# Fitting a helical minibinder to a TetR family regulator

This site posed a problem of mixed chemistry: a binder had to cover a ridge of nonpolar side chains while also accommodating the lysines and arginines beside it. The target was a TetR family transcriptional regulator from Acidobacteriaceae, and the binder had 71 residues.

Target sequence: MSPKIELASLVIGRSTLSVGFKKLRETPGTSLPAPPQVRKPSSLKEFRRSAILDAATRVFGDKGYDETRMDDVAAAAALSKATVYAYFDSKDEIFVAAVERCLQEITDLTTPRVEAATDFPAKLNAFLITRLSYWGDRLALYRVIVTLKRESHNLKRSLRWQRPTIYFLMVLFQHAMQAGDIPEQPFEPAAWALMDMIRGLLERRMAHPNSSIEQEAAELTAFMLRALGYKRPATTP

Starting binder: EKLTIQELVMKEYAAMEAKKFAEALEEYNKNGGNVEDLSKEQLEDMLDDAANSITGDDVAKAVEEAEKEEQ

Here is the predicted structure of the unmutated complex.
């Protein structure tokens, strides 16, 4: 698979997809087609690909990104180096695939939980519990993500990866404003601030994993409601 | 049939991201470049820049318009 096709797969959509750059170039200035067709491997191929990502996540967490080699990943997956290269051309491709899998998993978990919540405070709390729980179970990979974003090219990638969640939060806040729960205000800075506070909580948990996620989510929810100017409904407690 | 808020945001954002990246590639060609000569790192940097140029206001408006169509 050519590097250009693989990089185009990184560009389009939230699942790993193949894209022909020829198609993109041949239709300039028009609405792009739907995200590139996801190439769906067989169930055996999907299983092995996932096993490589799991192994890589452990190795990245143990050795850090820079010290990880493809040989290490192959050994951890109990596969030959040649077999790993059949799925991924580089450790960066493995890392990107691992992160994108996590972003899809977080989205899949968050969507029904926020949808099922009945009011704005409950929706915000459901979002926070889900995200803190997800990364709290995956702190080794989370550490690698946070460490790598400090390098310039990884910073841009990290910001791009967060944007769908930022815009989801903005729309969620906008709906709360339209319902009269919070006043009109700049929602994009509030969304970034919330994501930054989640990062801070997770970073502290790397050193001190003793706090209740439910309690931390509730406290951050209460703080965010105050910061957003949330007005409790006129009903008595 | 009816998309959740998160599904609608993801749909509208993905469409905007794809459009911005295609415009960046088109502009590169217009300025005398050849997209087929770009390295994997250069393509990723162009994607990151294109995606990071999307504003929250544009997404919010697109979602609002899409919500009205679903009503």
């Amino acid at each position: 698979m050519s590097p250009k096709i693989e990089l185009a797969s990184l560009v389009i959509g939230r699942s790993t997809l193949s894209v022909g750059f020829k198609k993109l170039r041949e239709t300039p200035g028009t609405s792009l087609p739907a995200p590139p067709q996801v190439r769906k491997p067989s169930s055996l191929k999907e299983f092995r690909r996932s096993a490589i990502l799991d192994a890589a996540t452990r190795v990245f967490g143990d050795k850090g990104y820079d010290e990880t080699r493809m040989d290490d990943v192959a050994a951890a997956a109990a596969l030959s180096k040649a077999t790993v290269y059949a799925y991924f051309d580089s450790k960066d491709e493995i890392f990107v695939a691992a992160v994108e899998r996590c972003l899809q998993e977080i989205t899949d978990l968050t969507t029904p939980r926020v949808e099922a919540a009945t009011d704005f405070p409950a929706k915000l709390n459901a979002f926070l519990i889900t995200r803190l729980s997800y990364w709290g179970d995956r702190l080794a990979l989370y550490r690698v993500i946070v460490t790598l974003k400090r390098e310039s090219h990884n910073l841009k990638r990290s910001l791009r990866w967060q944007r769908p969640t930022i815009y989801f939060l903005m729309v969620l806040f906008q709906h709360a404003m339209q319902a009269g729960d919070i006043p009109e205000q700049p929602f994009e800075p509030a969304a970034w601030a919330l994501m930054d506070m989640i990062r801070g909580l997770l970073e502290r948990r790397m050193a001190h994993p003793n706090s209740s996620i439910e309690q931390e989510a509730a406290e951050l929810t209460a703080f965010m409601l105050r910061a957003l100017g949330y007005k409790r409904p006129a009903t008595t407690p | 049939e009816k998309l959740t808020i998160q599904e609608l945001v993801m749909k509208e954002y993905a469409a905007m991201e794809a459009k911005k990246f295609a415009e960046a590639l088109e502009e590169y060609n217009k300025n005398g470049g050849n997209v087929e000569d770009l390295s994997k790192e250069q393509l990723e940097d162009m994607l990151d820049d294109a995606a990071n140029s999307i504003t929250g206001d544009d997404v919010a408006k697109a979602v609002e318009e899409a919500e009205k169509e679903e009503q």

All structures and binding effects here were computed, and none was tested experimentally. Each trial made one substitution in the parent, the best binder up to that point.

## The binder's first helix and the following loop

In trial 1, the binder with E to H at position 26 was predicted to bind about as well as the parent, which was retained. Neither side chain held a steady contact with the target from this spot on helix 1, so the lost charge probably mattered little.

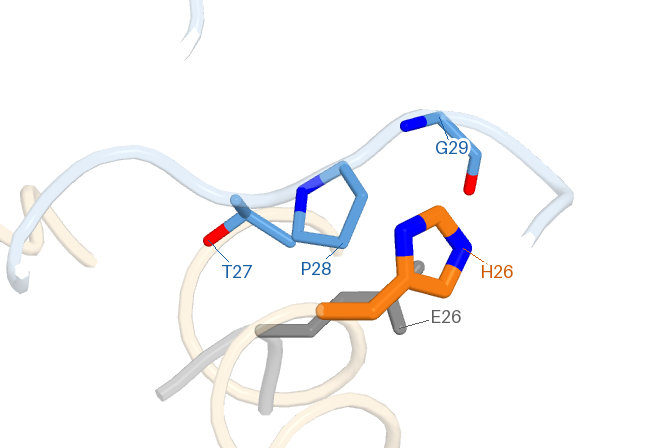
E to H at position 26 near target T27, P28 and G29, with the old side chain gray, the new one orange and target residues blue. Here and below, any dashes link polar atoms that lie close in one sampled model; the description keeps to bonds found in a majority of the models.

Carrying E to D at position 36, the modeled complex in trial 2 appeared as stable as the parent's, so the parent stayed. E36, in the loop, had made a backbone hydrogen bond to target K4, which D36 only grazed. The pose shifted and binder K40 gained a salt bridge with target D89, possibly compensating.

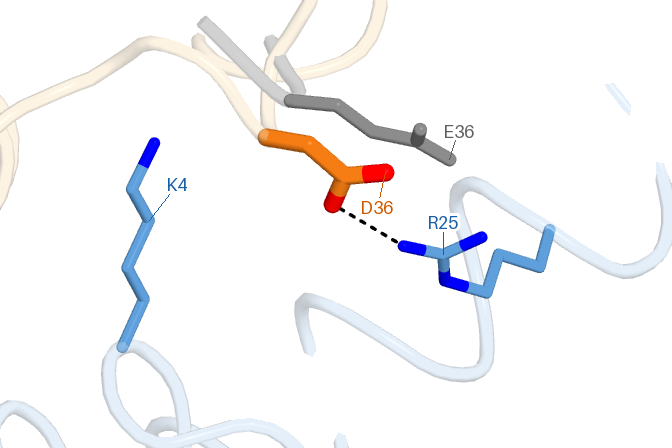
E to D at position 36, with target K4 and R25.

Trial 3, E to D at position 7 in helix 1, was predicted to be neutral for affinity and was set aside. E7 had rested against target T111, whereas the shorter D7 formed a salt bridge with target K23. The new ion pair brought no evident net benefit.

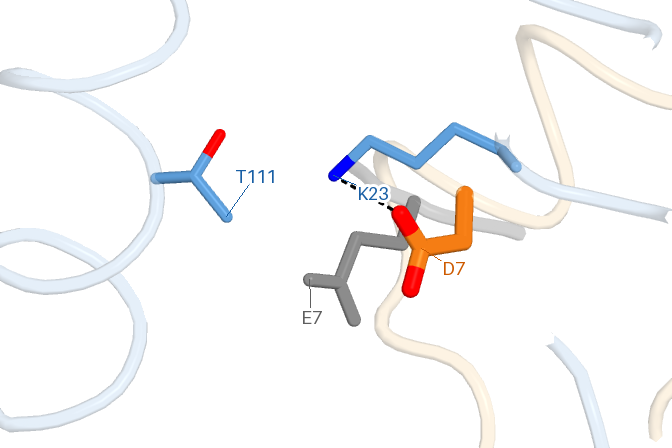
E to D at position 7, with target K23 and T111.

## The binder's second and third helices

In trial 4, A to V at position 60 gave a stronger predicted binder, which became the parent. On helix 3, A60 had scarcely reached target V171 and Q174, while V60 packed against M170 and Q174. Its extra methyl groups probably filled space along the target helix. Contacts also changed elsewhere: binder E64 gained a hydrogen bond to target Q174, and binder Q6 lost one to T111.

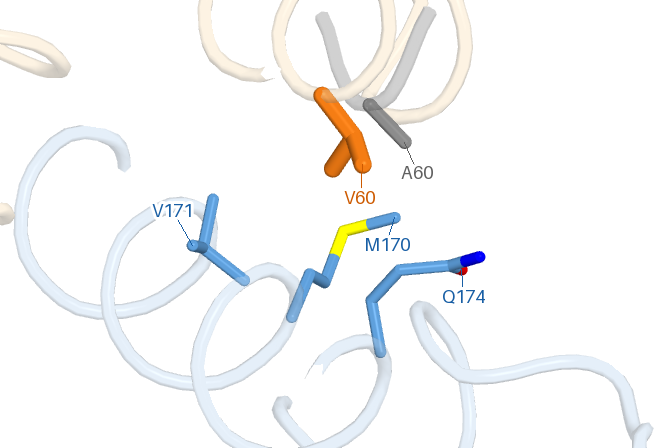
A to V at position 60, with target M170, V171 and Q174.

With E to L at position 41, the complex in trial 5 looked about as stable in the model, leaving the parent unchanged. Neither residue at this helix 2 position engaged the target consistently, so leucine apparently had nothing to pack against.

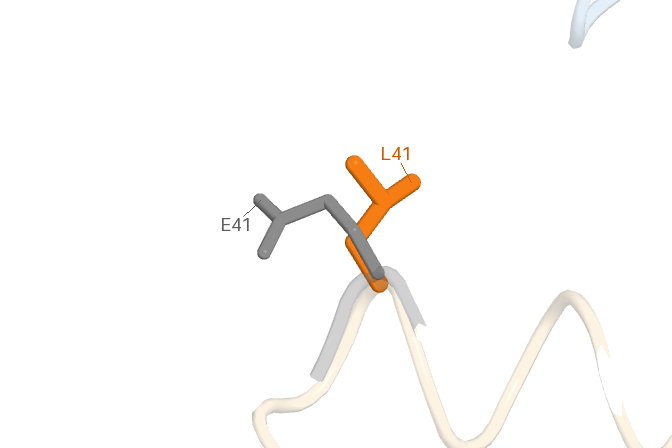
E to L at position 41, with no target residue near enough to draw.

Trial 6, L to F at position 47 in helix 2, was computed to be affinity-neutral and was not kept. Like leucine, the ring lay against target I12 and R160. However, the pose moved and packing was lost elsewhere, including that of binder M10 against target G20. Extra bulk seemed to be accommodated without reward.

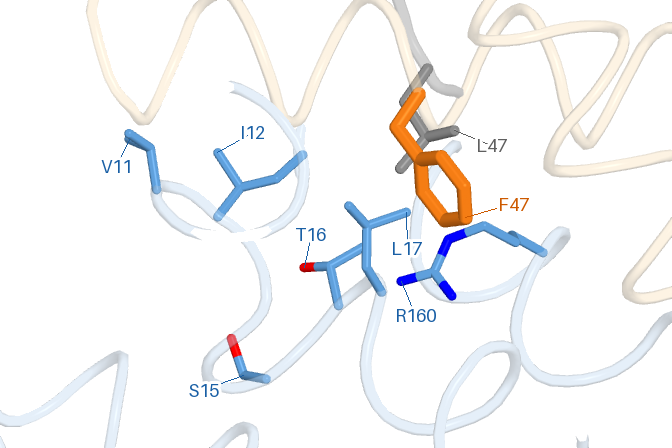
L to F at position 47, with target residues including V11, I12 and R160.

In trial 7, L to R at position 47 also gave predicted binding comparable to the parent's, and leucine remained. R47 gave up the packing on target I12 and R160 and put a positive charge near R160, again with a shifted pose. These contacts did not explain the absence of a penalty, but both trials suggested a tolerant position.

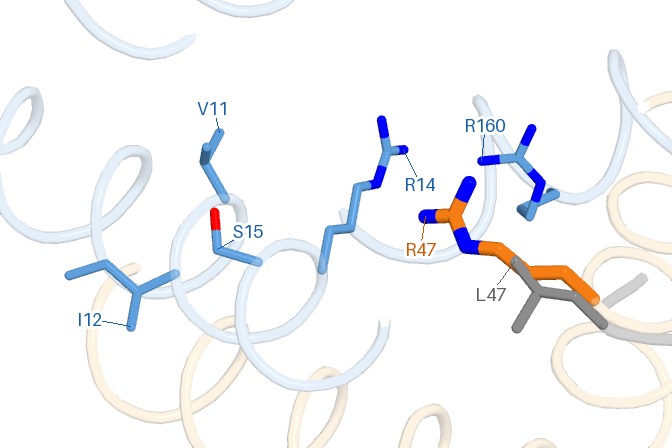
L to R at position 47, with target residues including I12, R14 and R160.

## Along the target helix from P164 to Q178

Carrying M to P at position 10, the modeled complex in trial 8 appeared far less stable than the parent's, and the substitution was dropped. M10 had packed on target G20 and P164, whereas P10 made no lasting contact and the pose changed. Proline lacks the amide hydrogen that a helix needs, so distortion of helix 1 may have compounded the lost packing.

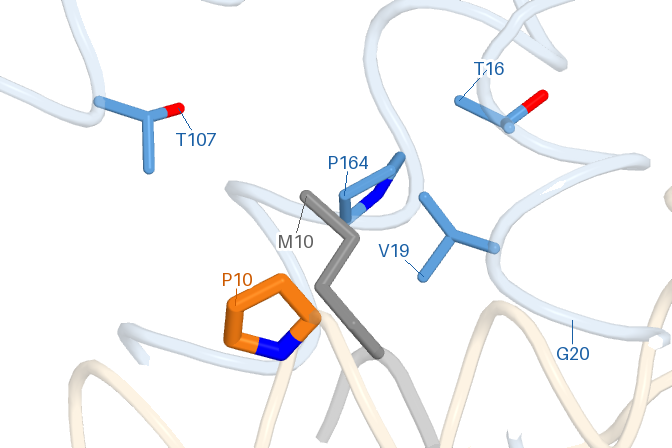
M to P at position 10, with target residues including G20 and P164.

Trial 9, Y to F at position 13, was predicted to enhance affinity, and this binder became the parent. Both rings reached from helix 1 to target R163, P164 and Y167, so the contacts alone did not explain the gain. One possibility was that the tyrosine hydroxyl had been costly to strip of water, and that phenylalanine kept the packing without that cost.

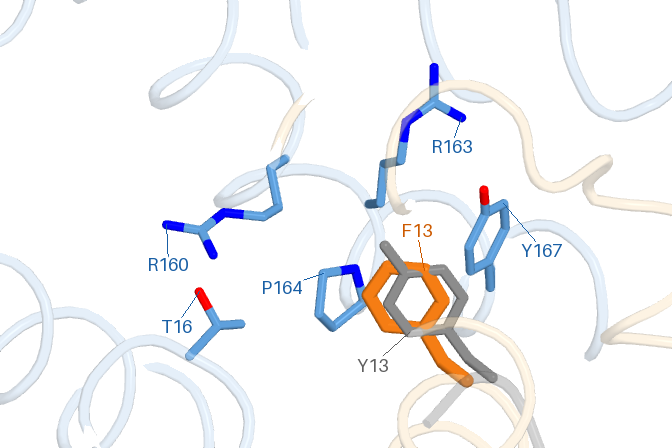
Y to F at position 13, with target residues including R163, P164 and Y167.

In trial 10, the binder with E to A at position 64 matched the parent in predicted strength and did not replace it. E64, on helix 3, had touched target Q174 and hydrogen-bonded to Q178, and alanine did neither. Water competes well for such polar partners, which may be why the loss was tolerated.

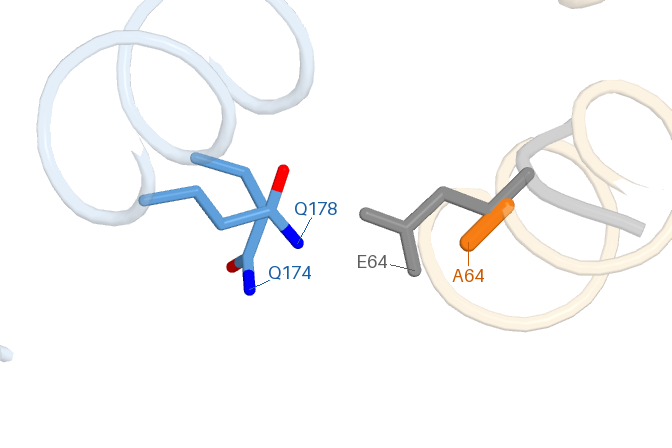
E to A at position 64, with target Q174 and Q178.

With V to A at position 59, the complex in trial 11 appeared less stable in the model, so valine was kept. Alanine still touched target Y167 from helix 3 but presumably covered less of the ring. The neighboring binder V60 also lost its packing on target Q174.

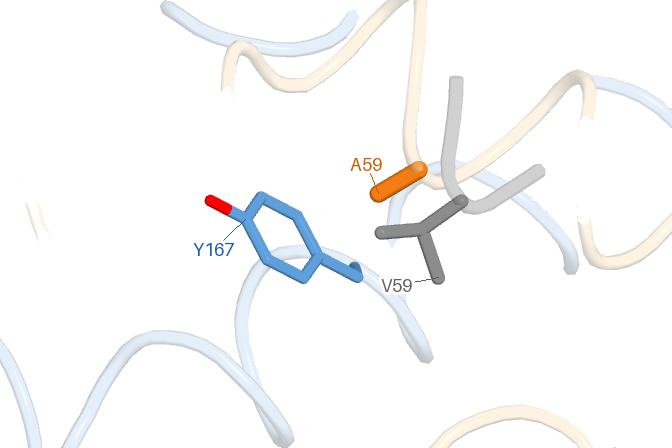
V to A at position 59, with target Y167.

Trial 12, D to E at position 57, was neutral for predicted affinity, and the parent stood. Both acids on helix 3 only brushed target M170 and E188, so the added methylene found no new partner.

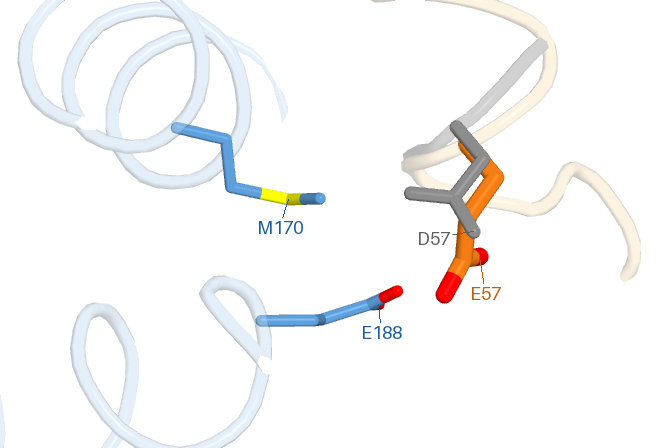
D to E at position 57, with target M170 and E188.

## The basic patch and the nonpolar ridge

In trial 13, N to W at position 52 gave a weaker predicted binder and was discarded. From helix 2, N52 had hydrogen-bonded to the backbone of target K156 and R160. It had also packed against R163, bonding to it through both side chain and backbone. Tryptophan traded this network for packing on target L159, which apparently could not replace a small, well-placed amide.

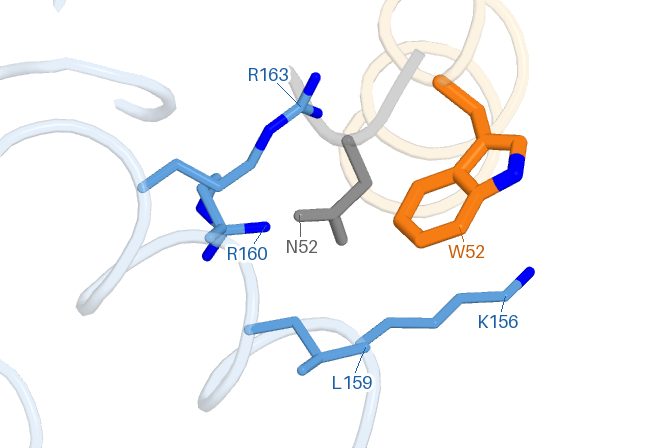
N to W at position 52, with target K156, L159, R160 and R163.

Carrying Q to L at position 6, the modeled complex in trial 14 appeared less stable, and glutamine stayed. Q6, on helix 1, had packed against target T107, T111 and F168, and leucine lost the T111 contact. Glutamine's longer reach and polar tip probably suited this threonine-lined spot better.

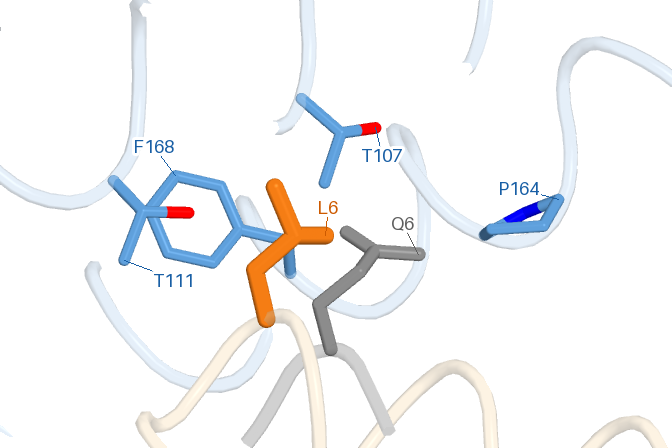
Q to L at position 6, with target residues including T107, T111 and F168.

Trial 15, I to R at position 54, was predicted to reduce affinity sharply and was not adopted. I54, in the loop between helices 2 and 3, had made a backbone hydrogen bond to target Y167, while R54 held no steady contact. Binder G56 also lost its backbone bond to target E188, and binder N52 its packing on R163. Since arginine offers the same backbone groups, its side chain probably unsettled the loop.

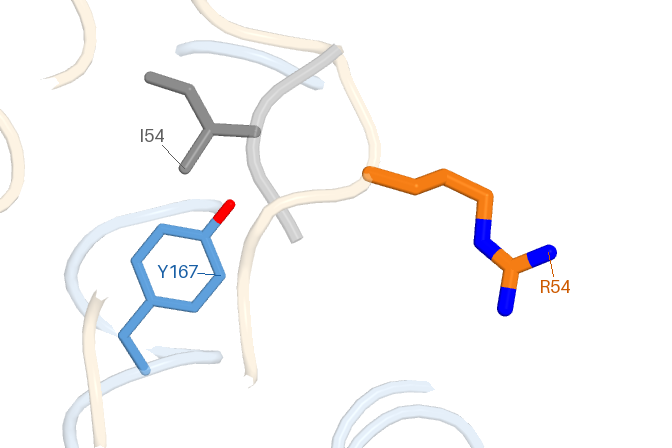
I to R at position 54, with target Y167.

In trial 16, the binder with D to L at position 48 was predicted to bind more strongly and became the parent. D48, on helix 2, had packed on target K156 and R157 and formed a salt bridge with R160. Leucine packed against all of them, probably using the nonpolar stems of these long basic side chains. Target R160 found a new acidic partner in binder E17, and binder E44 gained a hydrogen bond to target H153, both of which may have helped.

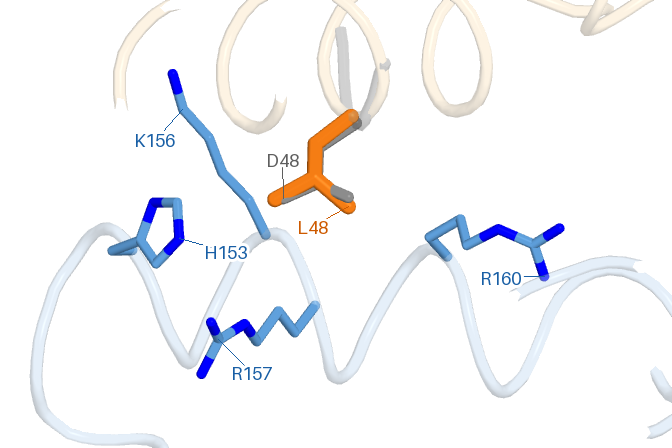
D to L at position 48, with target H153, K156, R157 and R160.

## What the target asked of a binder

The best design combined A to V at position 60, Y to F at position 13 and D to L at position 48. It was predicted to bind far better than the starting binder, with a confidently modeled interface.

Final binder: EKLTIQELVMKEFAAMEAKKFAEALEEYNKNGGNVEDLSKEQLEDMLLDAANSITGDDVVKAVEEAEKEEQ

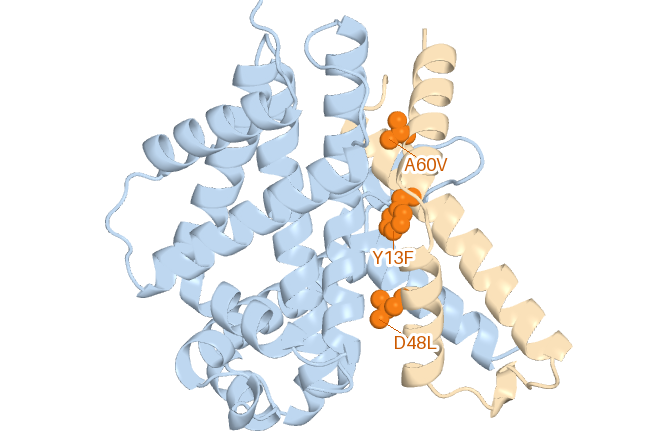
The final complex, with the target pale blue, the binder pale orange and the substituted side chains as orange spheres.

The predictions favored close nonpolar packing along the target helix from P164 to Q174: methionine at binder position 10, phenylalanine at 13, and valine rather than alanine at 59 and 60. At the basic patch they favored leucine at 48, with binder E17, E44, D45 and D49 supplying salt bridges around it. Polar side chains still had their place, with asparagine preferred at 52 and glutamine at 6, while isoleucine suited the loop at 54.

Binder positions 7, 26, 36, 41, 47, 57 and 64 tolerated the substitutions tried, without predicted gain. The models argued against proline at 10, arginine at 54, shrinking the side chain at 59, and replacing the amides at 6 and 52 with leucine and tryptophan, respectively.